# Side-chain swaps in an antibody Fv against yeast Cx9C motif-containing protein 4

Our target was the mitochondrial Cx9C motif-containing protein 4 of Saccharomyces cerevisiae.

Target sequence: MSNPCQKEACAIQDCLLSHQYDDAKCAKVIDQLYICCSKFYNDNGKDSRSPCCPLPSLLELKMKQRKLTPGDS

Starting Fv, numbered sequentially along each chain: VH: QVQLVQSGAEVKKPGSSVKVSCKASGGSWIVAKIHWVRQAPGQGLEWMGGIYFNTKKADYNQRFKGRVTITADESTSTAYMELSSLRSEDTAVYYCARERGPIEYADDLDYWGQGTLVTVSS VL: DIVMTQTPLSLSVTPGQPASISCRSSQSLLSANGDTLLHWYLQKPGQSPQLLIYFASNRDSGVPDRFSGSGSGTDFTLKISRVEAEDVGVYYCMQSRLRPITFGQGTKLEIK

Backbone model:
Amino acid sequence: MSNPCQKEACAIQDCLLSHQYDDAKCAKVIDQLYICCSKFYNDNGKDSRSPCCPLPSLLELKMKQRKLTPGDS
Amino acid sequence: QVQLVQSGAEVKKPGSSVKVSCKASGGSWIVAKIHWVRQAPGQGLEWMGGIYFNTKKADYNQRFKGRVTITADESTSTAYMELSSLRSEDTAVYYCARERGPIEYADDLDYWGQGTLVTVSS
Amino acid sequence: DIVMTQTPLSLSVTPGQPASISCRSSQSLLSANGDTLLHWYLQKPGQSPQLLIYFASNRDSGVPDRFSGSGSGTDFTLKISRVEAEDVGVYYCMQSRLRPITFGQGTKLEIK
């Protein structure tokens, strides 16, 4: 039906549009995408792809930078 | 391969409207945003606005708000820009361009259409 | 609006020599996510703009390594280590940190 983590990606789009793309005001919804994408890779393997998710290496870097724990659903 | 193909050149009279299309193909467009950028002869680039294909939500440069309407038809993967109340200073090449998607969260414009010349003359 | 200022506006270079283009923004282009939202484009004569550099320093796929970008905050530089005939055109910087998206005025590069 939809791509993995599409709901979370759309939430980022809505937030950025509402705040003139000032991503500081969208930190929560950005974090929710990273959490979703981490679960997606954990469930399906790191060779899996969603157009809504960064590649595993970039995801790992961004989650570390933002101090996020993988896999919370 | 990602491609953006625009509708052909137009000659318009002042006071009329123009609607330029931008058909997208290749890659995934579900979270993609299409932007419209114009370039008057011998001038630089000016951002007009953009739209997300899936949500059809648009944002606009305030300079054009009220005259520009950006829409999208997800079923045909086509975005449209309509500029109303045309003036001679609206003579320009109008480009559509893709914003790089959420893989890197870059909002650079990585693929551009070929441009559509709109000439406004009396 | 974030104002983008390029210098020089015109540049004439002997083939094989280096070129350097400066871009300054009226506000920091550093995002809360730590990315620098400054991009460089080349518009060759008669063509659409094409992406060269994103996030200030990352070359887009297929862009020769003689192109490099640097800078942070409000001051940015595009360098071409050895200019070639195919590099002729107008170079633009663009910021995407805040709406409206804004471009520098352009720098026309010519071969002399």

Every structure and outcome here came from computational prediction, and none was measured.

## VL p.Ser31Lys/p.Asn33Ser/p.Leu98Ser

The first design made three VL swaps. Ser31, which grazed target Asp23, became lysine. Asn33, hydrogen-bonded to target Asp23 and Arg66, became serine, as did Leu98, which lay against target Asp22.

The predicted complex was about as tight as before, so the starting Fv remained our reference. The pose shifted, and VL Lys31 formed a salt bridge with target Asp23, while neither serine kept a lasting contact. Gains and losses may have cancelled.

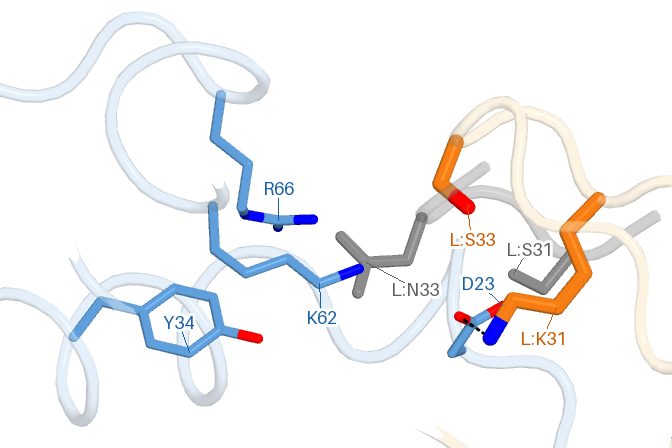
VL p.Ser31Lys/p.Asn33Ser, with old side chains gray, new ones orange, and target Asp23, Tyr34, Lys62 and Arg66 blue. Dashes in these pictures mark polar contacts in a single prediction; the text counts only contacts that most of the models share.

## VH p.Leu109Ile and VL p.Ala32Gly/p.Gly34Arg

Of these three residues, only VL Ala32 had engaged the target, resting on its Asp23 and Ala24 with a backbone hydrogen bond to the former.

Grafting the swaps onto the reference greatly improved its predicted grip, and all three were carried forward. VL Gly32 kept the backbone bond, VL Arg34 reached target Gln65, and VL Asn33 settled against target Lys62. VH Ile109 made no steady contact. Arginine's reach and glycine's flexibility plausibly seated CDR-L1 better, though no swap was tested alone.

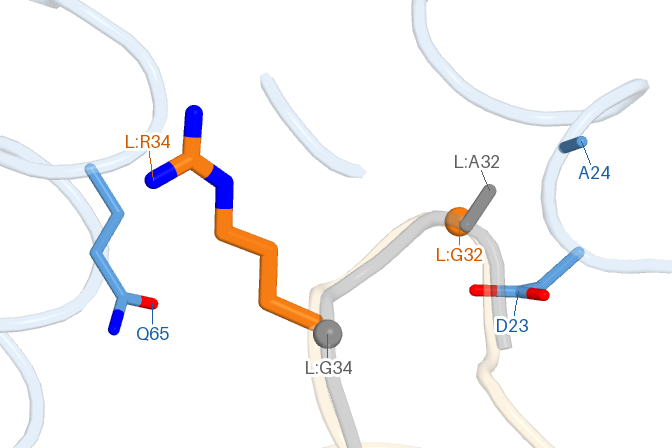
VL p.Ala32Gly/p.Gly34Arg beside target Asp23, Ala24 and Gln65.

## VH p.Ile30Gln and VL p.Leu98Ala

Next, VH Ile30, which touched target Gln6, became polar, and VL Leu98, on target Asp22, was shortened.

With both in place, predicted binding probably fell, and the reference stood. VH Gln30 only brushed target Met1, Asn3 and Gln6, and VL Ala98 lost contact. Thinner packing at either site could have been responsible.

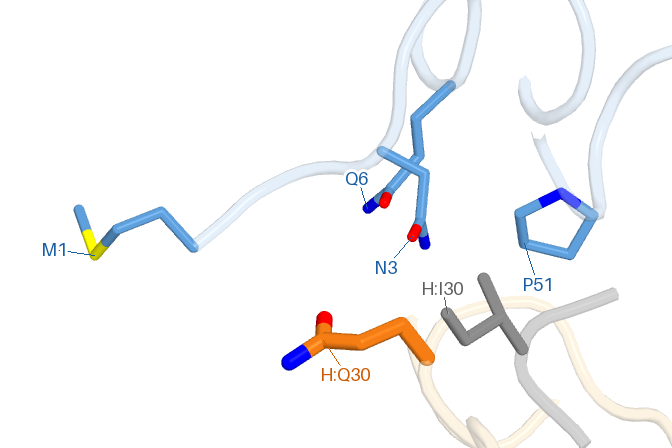
VH p.Ile30Gln near target Met1, Asn3, Gln6 and Pro51.

## VH p.Tyr52Thr and VL p.Asn33Gln/p.Asp35Gln

These swaps replaced well-connected residues. VH Tyr52 lay against target Gln13 and Leu17 and hydrogen-bonded to Tyr21. VL Asn33 bonded to target Asp23, Tyr34, Lys62 and Arg66, and VL Asp35 paired with the charge of target Lys62.

Upon these swaps, the complex was predicted to form less readily, and none was kept. In a shifted pose, VH Thr52 retained only target Gln13. VL Gln33 still bonded to target Asp23 and Arg66 but lost Tyr34 and Lys62, and neutral VL Gln35 gave up the salt bridge. This polar network may have depended on both length and charge.

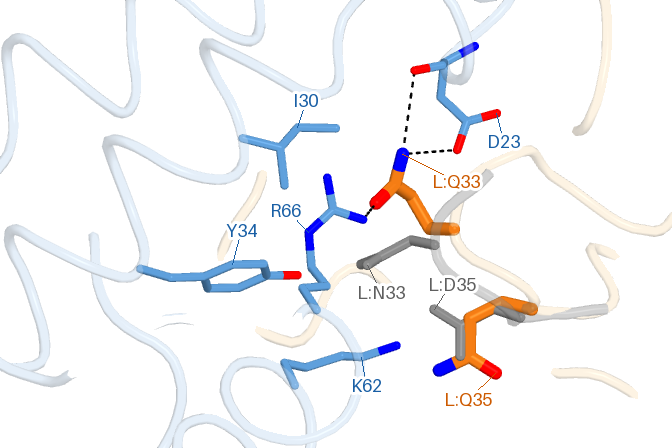
VL p.Asn33Gln/p.Asp35Gln among target Asp23, Ile30, Tyr34, Lys62 and Arg66.

## VH p.Tyr52His/p.Glu104Val

Here VH Tyr52, contacting target Gln13, Leu17 and Tyr21, became histidine. VH Glu104, which skimmed target Cys52, Pro54 and Leu58, became valine.

The prediction was a far tighter binder, which became the reference. VH His52 touched only target Gln13, but VH Val104 nestled against target Cys52, Cys53 and Pro54. A compact hydrophobic group may have suited that nonpolar patch in this version of CDR-H3, although its share of the gain was not isolated.

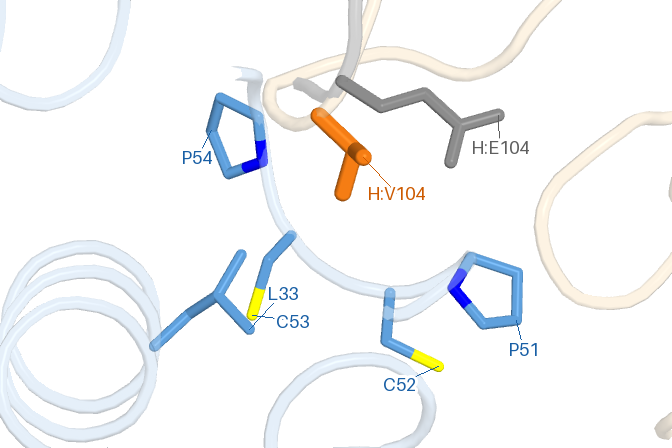
VH p.Glu104Val beside target Leu33 and Pro51 through Pro54.

## VH p.His52Tyr/p.Gly101Ser/p.Val104Glu

This design reverted VH His52, on target Gln13, and VH Val104, on target Cys52 through Pro54. It also put serine at VH Gly101, which had no stable contact.

The resulting complex was predicted to be looser, so the reference held. VH Tyr52 regained its contacts, Glu104 only grazed the target, and Ser101 found no partner. VH Ile103 moved off target Ile12 and Ile30, suggesting that losing valine, glycine or both had rearranged the loop.

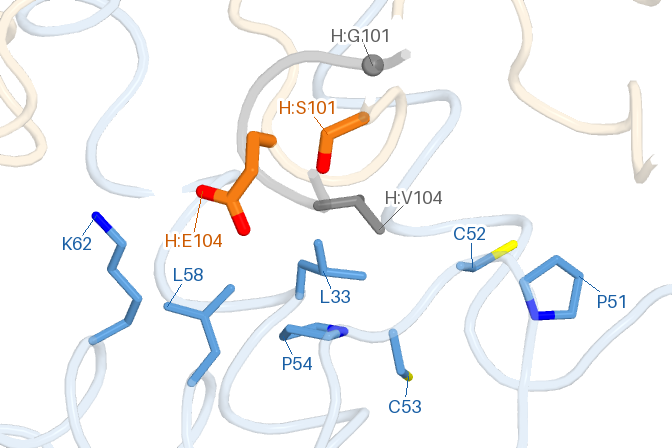
VH p.Gly101Ser/p.Val104Glu near target Leu33, Pro51 through Pro54, Leu58 and Lys62.

## VH p.Lys33Glu and VL p.Leu98Arg

Now came two charge changes. VH Lys33 had hydrogen-bonded to and leaned on target Tyr21, and VL Leu98 had touched target Asp22.

Adding the pair loosened the predicted grip, and the design was dropped. Yet VH Glu33 kept the hydrogen bond, and VL Arg98 made a salt bridge with target Asp22. Exposed ion pairs often repay little of the cost of shedding water, and lost packing on target Gln20, Pro51 and Pro54 may have mattered more.

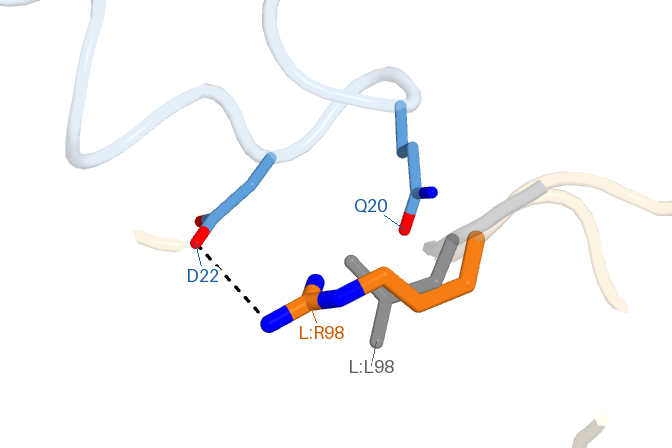
VL p.Leu98Arg beside target Gln20 and Asp22.

## VH p.His52Phe/p.Tyr105Phe

Phenylalanine replaced both VH His52, against target Gln13, and VH Tyr105, hydrogen-bonded to the backbone of target Pro51.

With these in place, computed binding stayed level, and the reference was unchanged. VH Phe52 spread across target Gln13, Leu17 and Tyr21, while VH Phe105, lacking a hydroxyl, lost its bond. One effect perhaps offset the other.

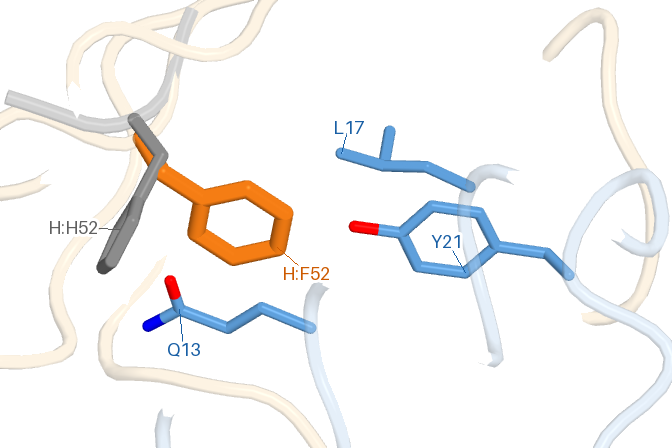
VH p.His52Phe beside target Gln13, Leu17 and Tyr21.

## VH p.Lys33Trp and VL p.Ser31Lys/p.Asp35Tyr

Aromatic rings replaced VH Lys33, partner of target Tyr21, and VL Asp35, salt-bridged to target Lys62. VL Ser31, just within reach of target Asp23, became lysine.

After these swaps, the complex was expected to form far less readily, and they were discarded. No reliable binding geometry emerged, so contacts could not explain the result. Trading a charge partner for a bulky ring was one possible cause.

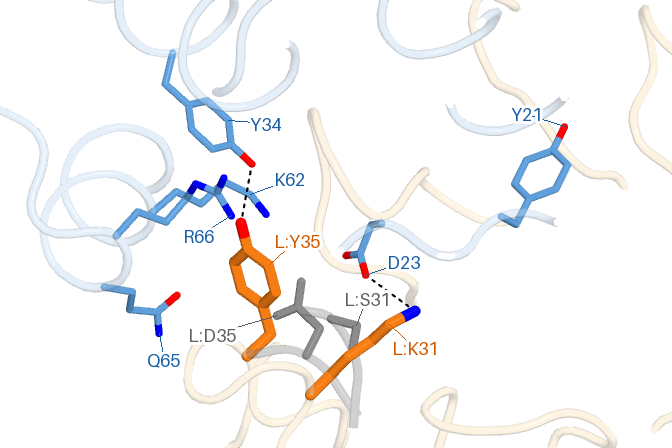
VL p.Ser31Lys/p.Asp35Tyr with target Tyr21, Asp23, Tyr34, Lys62, Gln65 and Arg66.

## VH p.Lys33Glu/p.Glu99Leu

VH Lys33, on target Tyr21, again became glutamate, this time alongside leucine at VH Glu99, which had no persistent target contact.

This binder came out tighter in prediction and became the reference. VH Glu33 hydrogen-bonded to target Gln13 and Tyr21. VH Leu99 stayed off the target, but its loop gained packing on target Ala9, Tyr21 and Leu58 while releasing Tyr34. Removing one acid may have made the new one easier to accommodate, though the earlier glutamate design also differed by carrying VL Arg98.

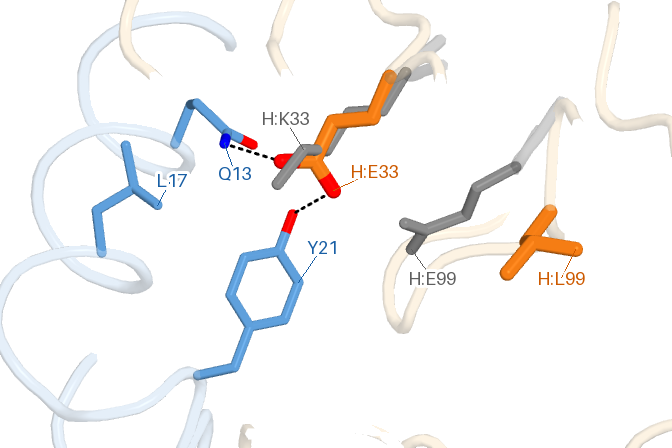
VH p.Lys33Glu/p.Glu99Leu near target Gln13, Leu17 and Tyr21.

## VH p.Asp59Leu and VL p.Ser31Tyr/p.Arg99Tyr

Before these swaps, VH Asp59 rested on target Leu17 and VL Ser31 brushed target Asp23. VL Arg99 packed against target Gln20 and Tyr21 and hydrogen-bonded to both, the former backbone to backbone.

The modelled complex was far looser, and the reference stayed. VL Tyr31 gained a bond to target Asp23, but VL Tyr99 kept only packing on target Tyr21, which VH Leu59 now touched too. Disrupting the bonds to that target loop was a plausible cost.

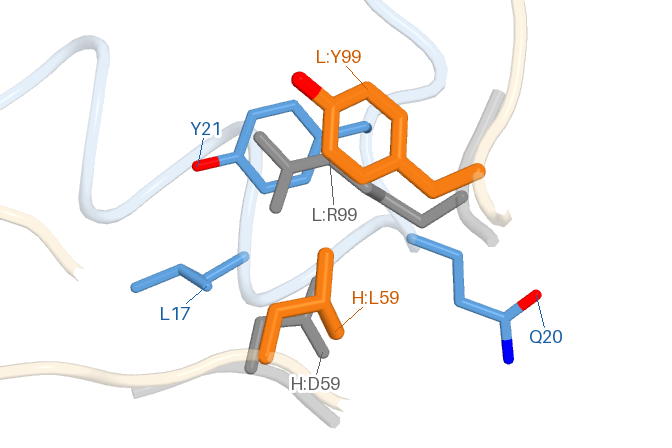
VH p.Asp59Leu and VL p.Arg99Tyr around target Leu17, Gln20 and Tyr21.

## VH p.Glu33Trp/p.Thr55Val

VH Glu33, bonded to target Gln13 and Tyr21, became tryptophan, and VH Thr55, on target Cys10, became valine.

Grafting these onto the reference left its predicted grip unchanged, and neither was adopted. VH Trp33 preserved both bonds and added packing, and VH Val55 touched target Cys10 and Gln13. However, CDR-H3 lost contacts with target Ala9, Ile12 and Leu33, possibly erasing any benefit.

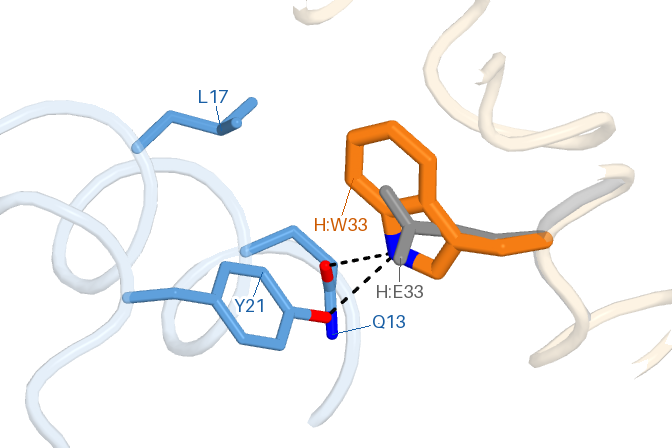
VH p.Glu33Trp beside target Gln13, Leu17 and Tyr21.

## VH p.Tyr105Ile and VL p.Leu98Tyr

By now VH Tyr105 covered target Ala9, Leu33, Cys52 and Cys53. It became isoleucine, while VL Leu98, on target Asp22, became tyrosine.

With the pair in place, predicted binding fell, so the reference remained. VH Ile105 made only glancing contacts, VL Tyr98 held none, and VH Ala106 lost its backbone bond to target Cys53. A branched side chain probably could not fill in for the broad ring, though the VL swap may also have contributed.

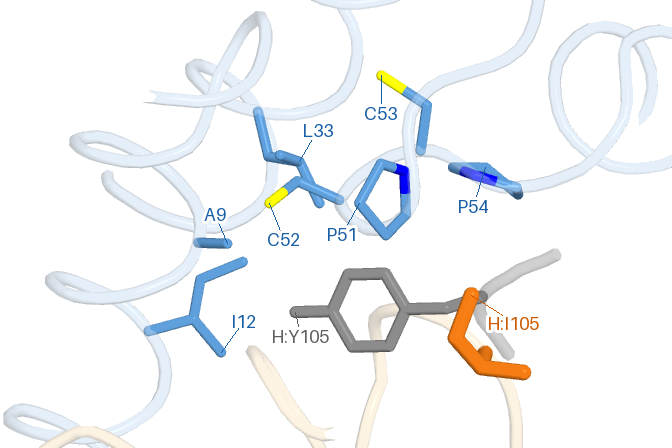
VH p.Tyr105Ile among target Ala9, Ile12, Leu33 and Pro51 through Pro54.

## VH p.His52Tyr/p.Val104Glu and VL p.Leu37Met

VH His52, on target Gln13, and VH Val104, now on target Leu58, reverted to their starting identities. VL Leu37, without a steady contact, became methionine.

Upon these swaps, the complex was predicted to form slightly more readily, making this the reference. VH Tyr52 recovered target Leu17 and Tyr21, VH Glu104 lay against target Leu58, and VL Met37 stayed out of contact. Valine had already left the target's cysteine patch, which may explain why it was now dispensable. Unlike the earlier reversal, this one also kept VH Gly101.

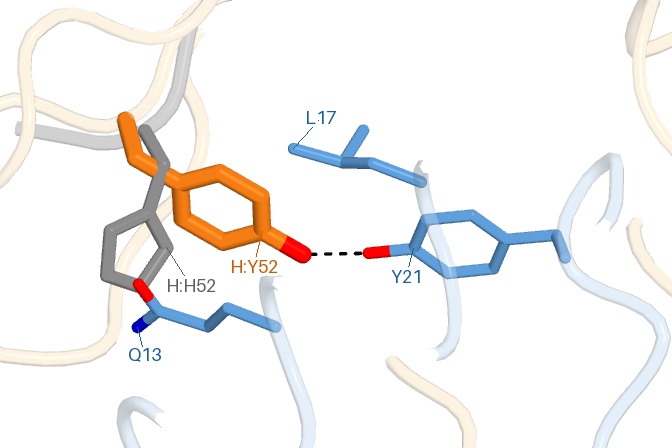
VH p.His52Tyr beside target Gln13, Leu17 and Tyr21.

## VH p.Lys33Glu/p.Glu99Leu/p.Leu109Ile and VL p.Ala32Gly/p.Gly34Arg/p.Leu37Met

These six net swaps gave the best design overall, with a confidently modelled interface and far stronger predicted binding than the start.

Final Fv: VH: QVQLVQSGAEVKKPGSSVKVSCKASGGSWIVAEIHWVRQAPGQGLEWMGGIYFNTKKADYNQRFKGRVTITADESTSTAYMELSSLRSEDTAVYYCARLRGPIEYADDIDYWGQGTLVTVSS VL: DIVMTQTPLSLSVTPGQPASISCRSSQSLLSGNRDTMLHWYLQKPGQSPQLLIYFASNRDSGVPDRFSGSGSGTDFTLKISRVEAEDVGVYYCMQSRLRPITFGQGTKLEIK

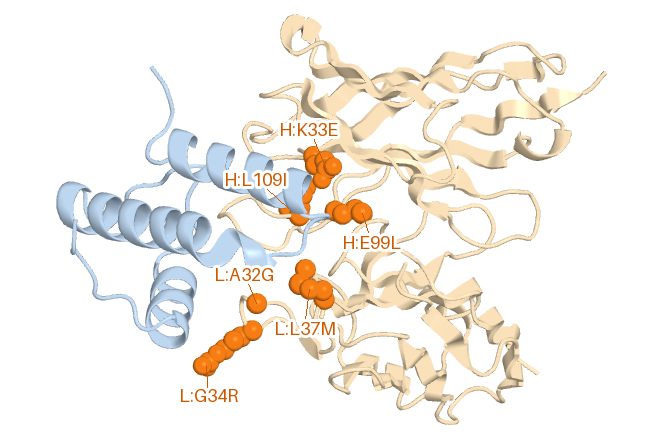
The whole final complex, with the target pale blue, the binder pale orange and side chains differing from the start as orange spheres.

So what did this target want? In VL, the predictions favored a polar CDR-L1: Gly32 and Asn33 at target Asp23, long Arg34 at target Gln65, and acidic Asp35 opposite target Lys62. They also favored VL Arg99 holding target Gln20 and Tyr21.

In VH, they favored Ile103 and aromatic Tyr105 on the target's hydrophobic surface, with a hydrogen-bonding side chain at position 33 facing target Tyr21. VH position 52 accepted several rings against target Gln13, while the choice of valine or glutamate at VH 104 appeared to depend on the surrounding swaps.

Designs that removed VL Asp35 or Arg99, or the ring at VH 52 or 105, fared worse, and none replacing VL Leu98 improved. Those were the changes the predictions argued against, with the caution that each came with other swaps.